The target is a DUF309 domain-containing protein from Bacteriovoracales.

Target sequence: MPEMDLPIYAFIPGRSTHPNKPGGHMHGEEEPHAEPVEQDAPEENEILRFSLDLFNLEYFWESHVYLEALWNAHGRKGAIADFCKGIIMLAAAGIKLKLEQPAPGLGHLKRALELFEAIEEETDSLFLGFNLAEIISHVESEISRCEELGTIELKMTIHPKWN

Starting minibinder sequence: NNEEEKTEEEKEREERNKKYDETKKELYAAYKKVAQVEERGAKDGSERKRKELEELKQEILDLYDKMFALLQ

Every structure here is a computed model, and every effect on binding is a prediction rather than a measurement.

## Design 1: R13W + D21N

In the binder's first helix, R13 lies near a like charge, target K77, while D21 forms a salt bridge with target R76. So here's the deal with this variant: it is predicted to bind worse, and the starting binder remains the parent sequence. W13 rests against R76 and K77, and N21 hydrogen-bonds to R76. Losing the charge pair may be the cost, but the two replacements cannot be separated.

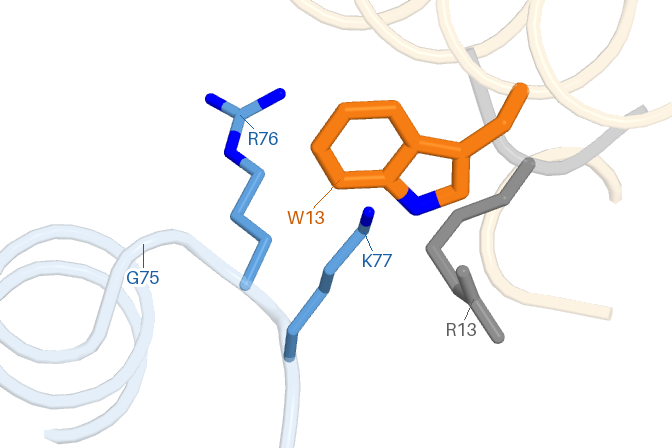
R13W near target G75, R76 and K77, with the old side chain gray, the new one orange and target residues blue. These views use one predicted model apiece and draw its polar contacts as dashes; the text counts only contacts that most of the models share.

## Design 2: V34Q

Binder V34, farther along the first helix, has no steady target contact. With V34Q, predicted binding improves, and this becomes the parent sequence. Glutamine hydrogen-bonds to target K21, so its longer, polar side chain probably reaches a loop that valine cannot engage.

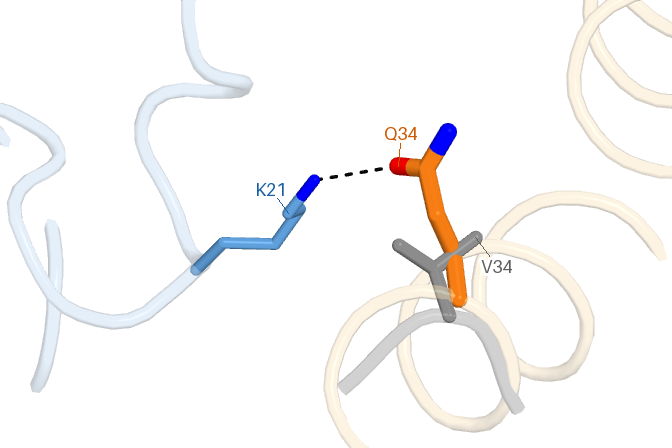
V34Q beside target K21.

## Design 3: Y31F

Binder Y31, in the first helix, leans on target F11 and H18. The Y31F variant is expected to bind better, and the replacement is carried forward. F31 keeps both partners and adds target W61, which binder L27 and Y28 now touch too. Removing the hydroxyl probably lets the ring settle more closely into this aromatic cluster.

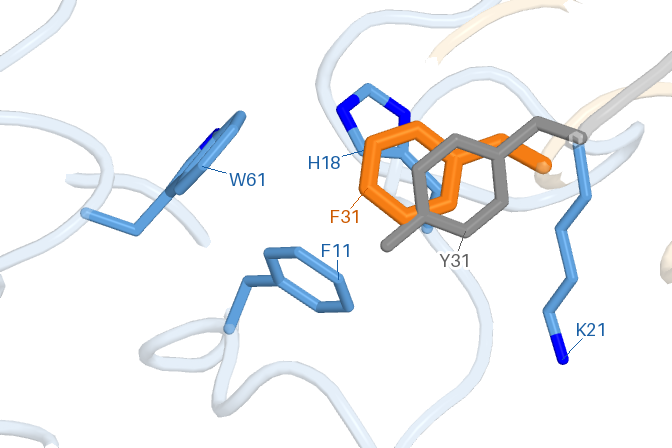
Y31F among target F11, H18, K21 and W61.

## Design 4: A69S

Binder A69, in the second helix, makes no lasting contact with the target. Modelled binding comes out about the same, so the parent sequence stays. Serine finds no partner either, which likely explains the indifference.

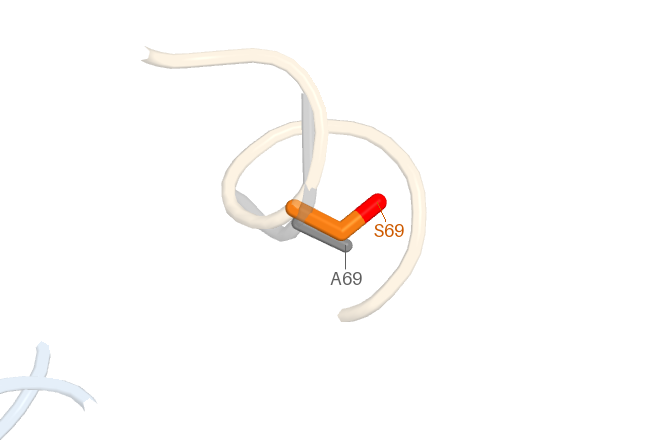
A69S, with no target residue close enough to draw.

## Design 5: Y64A

Binder Y64, in the second helix, lies against target P13, W61, I95 and K96. With Y64A, predicted binding holds steady, and the replacement is not kept. Alanine only grazes P13. Binder F68 and L71 gain contacts with target W61 and I88, respectively, perhaps compensating for the missing ring.

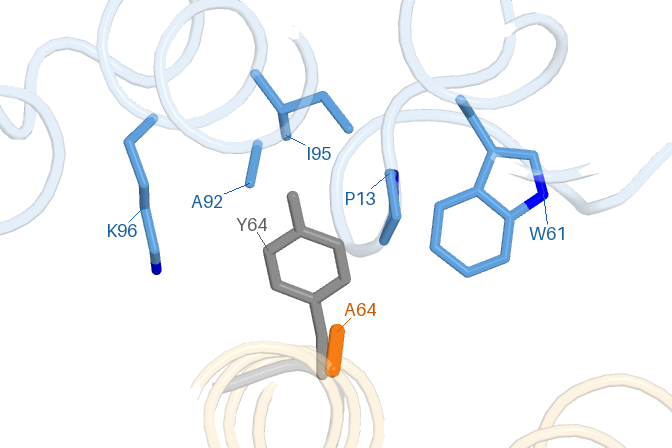
Y64A near target P13, W61, A92, I95 and K96.

## Design 6: Y28H

Binder Y28, a helical turn from F31, touches target H18 and W61. The Y28H variant is predicted to bind worse and is dropped. Histidine loses both contacts and just brushes target E31. Its smaller, more polar ring probably fills this edge of the aromatic cluster poorly.

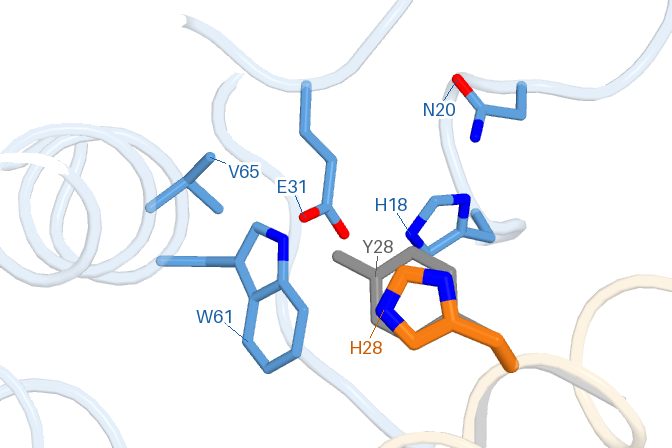
Y28H near target H18, E31 and W61.

## Design 7: L61I + F68W

In the second helix, binder L61 touches target G14, and F68 nestles against target H64, I88 and A92. The prediction here is weaker binding, so neither replacement is kept. I61 adds target P13, while W68 trades H64 and I88 for I95. The larger ring may shift the fit, though the newly branched residue at 61 could equally be responsible.

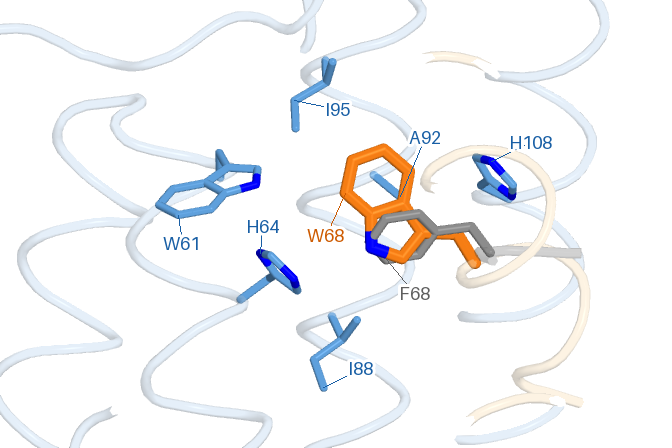
F68W among target W61, H64, I88, A92, I95 and H108.

## Design 8: Y20K

Binder Y20, in the first helix, hydrogen-bonds to target H64 and E68 and rests on E68 and W71. With Y20K, computed binding holds steady, leaving the parent sequence unchanged. Lysine still touches W71 and forms a salt bridge with E68, but sits near the positive target R76. The attraction plausibly offsets that repulsion and the lost ring.

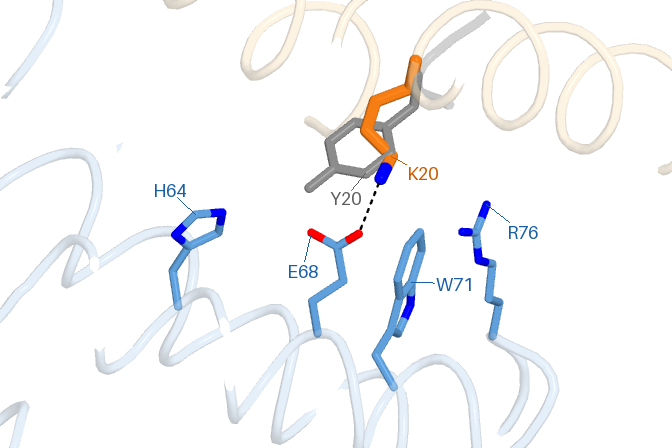
Y20K near target H64, E68, W71 and R76.

## Design 9: K57L

Binder K57, in the second helix, lies against target G14. The K57L variant is expected to bind less well and is set aside. Leucine still touches G14, but binder Y28 loses target H18, and binder E38 loses target T17. A flexible, polar side chain may suit this loop better, although the direct contact does not explain the result.

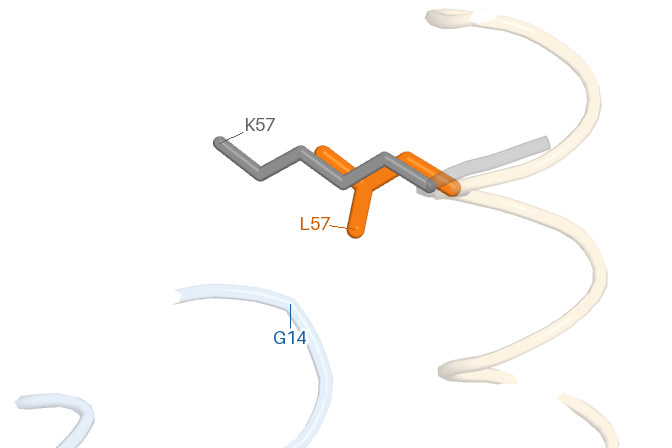
K57L beside target G14.

## Design 10: F31R

Binder F31 sits among target F11, H18 and W61. This replacement is predicted to weaken binding, so F31 stays. Arginine keeps F11 and gains a salt bridge with target E29, but gives up H18 and W61, as does binder Y28. The new charge pair apparently cannot replace the aromatic packing.

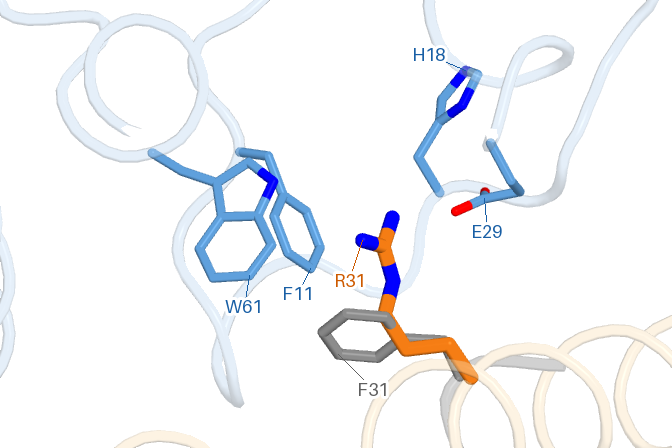
F31R near target F11, H18, E29 and W61.

## Design 11: F68D

Binder F68 covers target H64, I88 and A92. With F68D, predicted binding hardly changes, and the parent sequence is retained. Aspartate instead makes a salt bridge with target K96 and a hydrogen bond to target H108. These polar interactions seem to make up for leaving the largely hydrophobic patch.

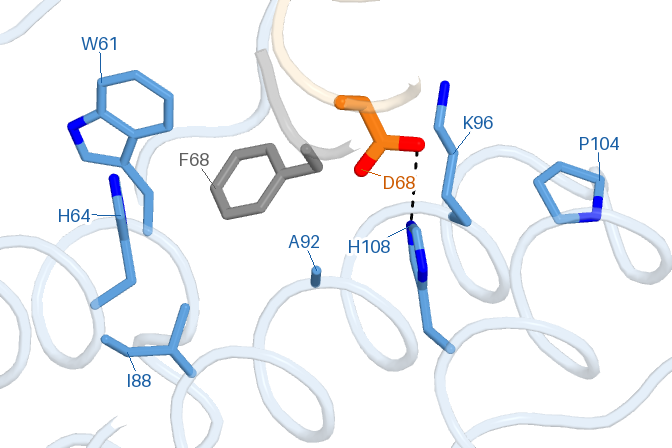
F68D near target H64, I88, A92, K96 and H108.

## Design 12: F31Y + D65E

Binder F31 contacts target F11, H18 and W61, while D65, in the second helix, pairs with target K96. The variant is predicted to bind far worse and is discarded. E65 preserves the salt bridge, but Y31 touches only target H18 and K21, and binder L27 and Y28 lose W61. Design 3 suggests that the hydroxyl contributes, though the longer acid may add to the loss.

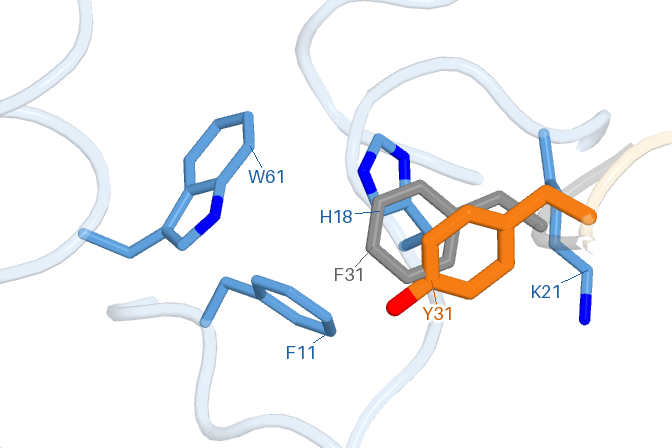
F31Y among target F11, H18, K21 and W61.

## Design 13: D21T + K57G

Binder D21 pairs with target R76, and K57 touches target G14. Together, these replacements give much weaker modelled binding, and neither is kept. Both new residues make only glancing contact with those partners. The salt bridge is gone, and glycine can also destabilize a helix, so either change could matter.

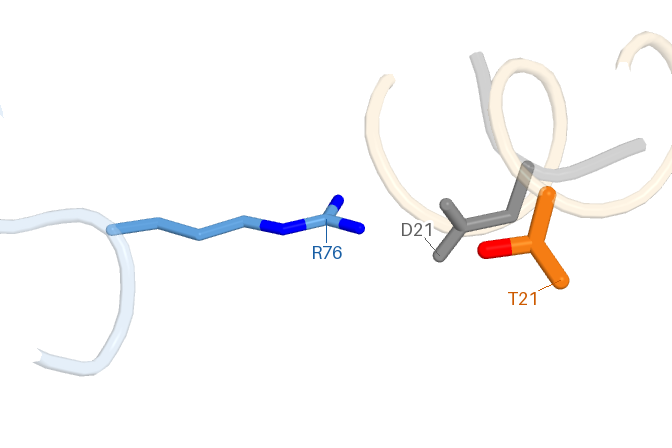
D21T beside target R76.

## Design 14: N17I

Binder N17, a turn from D21, rests against target R76. With N17I, predicted binding weakens, so the parent sequence stands. Isoleucine still touches R76, while binder Y20 loses its hydrogen bond to target H64. A nonpolar side chain is probably a poorer neighbor for the charged arginine.

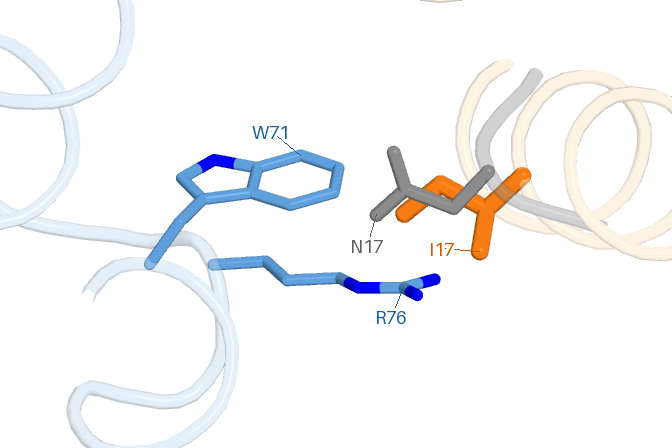
N17I near target W71 and R76.

## Design 15: Y20F + F31L

Binder Y20 hydrogen-bonds to target H64 and E68, and F31 occupies the aromatic cluster. The variant is expected to bind worse and is not adopted. F20 still lies against target E68 and W71 but cannot make those hydrogen bonds. L31 keeps target F11 and H18 but misses W61. Either loss could account for the decline.

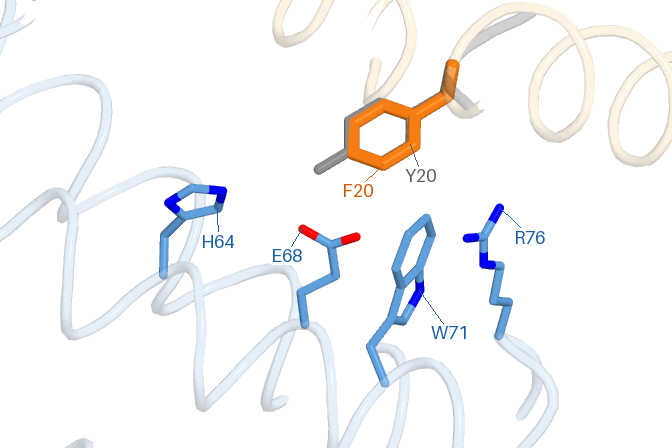
Y20F near target H64, E68, W71 and R76.

## Design 16: D21R

This design changes only binder D21, the salt-bridge partner of target R76. Predicted binding is far worse, so aspartate stays. R21 has no steady target contact. Reversing the charge removes an attraction and probably adds repulsion, consistent with the declines in both paired designs that neutralize this position.

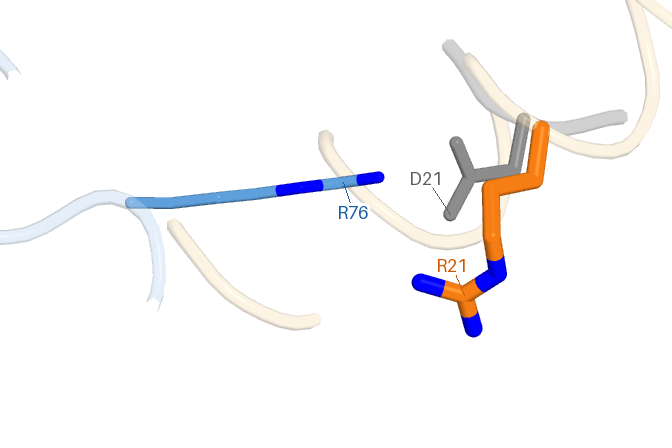
D21R beside target R76.

## Design 17: E10R

Binder E10, early in the first helix, forms a salt bridge with target K77. With E10R, computed binding stays about level, and the replacement is not kept. Arginine makes no lasting contact. This outlying salt bridge apparently contributes little, so not every charge pair matters equally.

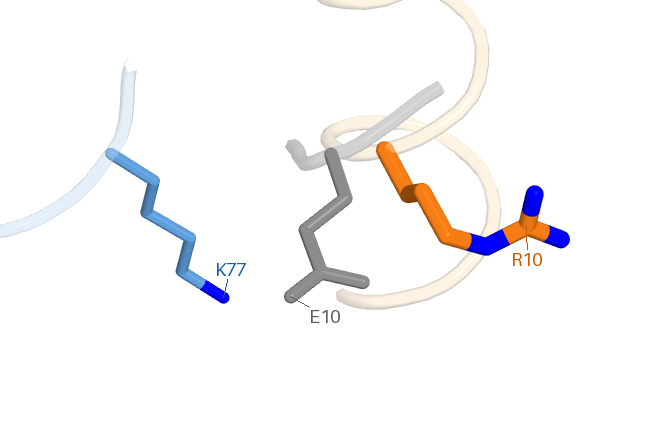
E10R near target K77.

## Design 18: N17E + D65T

Binder N17 touches target R76, and D65 forms a salt bridge with target K96. The variant is predicted to bind better and becomes the parent sequence. E17 forms a salt bridge with R76 and reaches target W71. T65 lies against K96 and hydrogen-bonds to it, while binder Q72 gains contact with target H108. A second acid beside R76 is a plausible benefit, but neither replacement is tested alone.

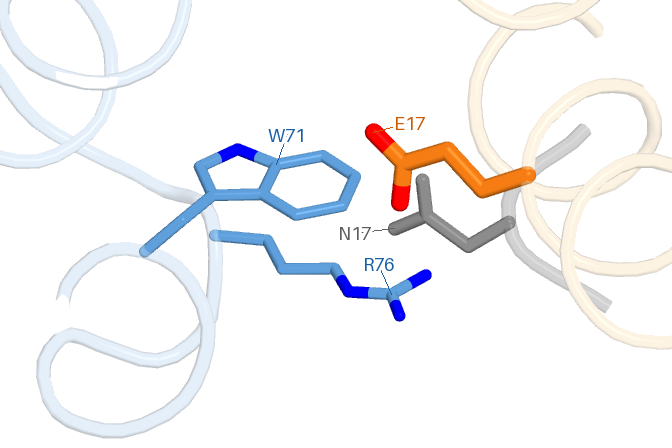
N17E near target W71 and R76.

## Design 19: F31N

Binder F31 still contacts target F11, H18 and W61. Asparagine here gives weaker predicted binding and is not kept. N31 hydrogen-bonds to H18 and touches target K21, but loses F11 and W61, and binder L27 and Y28 also leave W61. A small polar group seems unable to hold this cluster together.

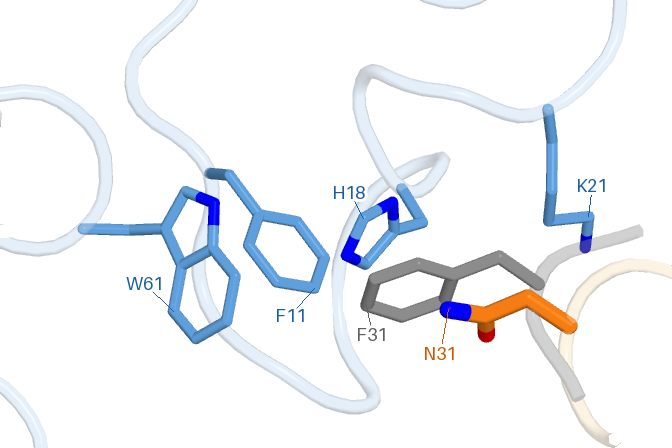
F31N among target F11, H18, K21 and W61.

## What this target wants

The best binder is design 18, which carries N17E + Y31F + V34Q + D65T and is predicted to bind far better than the start.

Final sequence: NNEEEKTEEEKEREEREKKYDETKKELYAAFKKQAQVEERGAKDGSERKRKELEELKQEILDLYTKMFALLQ

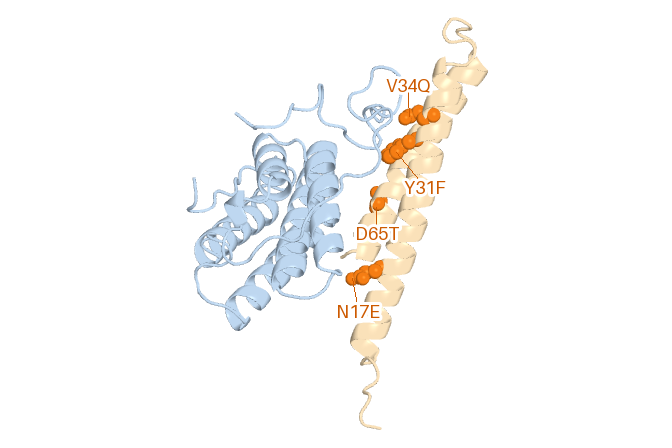
The final complex, with the target pale blue, the binder pale orange and the changed side chains as orange spheres.

The predictions favor phenylalanine at binder position 31, against target F11, H18 and W61, with tyrosine at 28 and leucine at 27 also covering W61. They favor aspartate at binder 21, facing target R76, and glutamate at 17 when combined with threonine at 65 beside target K96. Glutamine suits binder 34, although its partner shifts from target K21 to T17 in the final model, and lysine is preferred to leucine at 57.

Binder Y20, Y64 and F68 also line the interface, yet tolerate lysine, alanine and aspartate, respectively, one at a time. The replacements tried at 10 and 69 make little difference.

The models argue against removing or reversing the negative charge at binder 21, putting isoleucine at 17 or histidine at 28, and placing a charged or polar group at 31, even tyrosine's hydroxyl.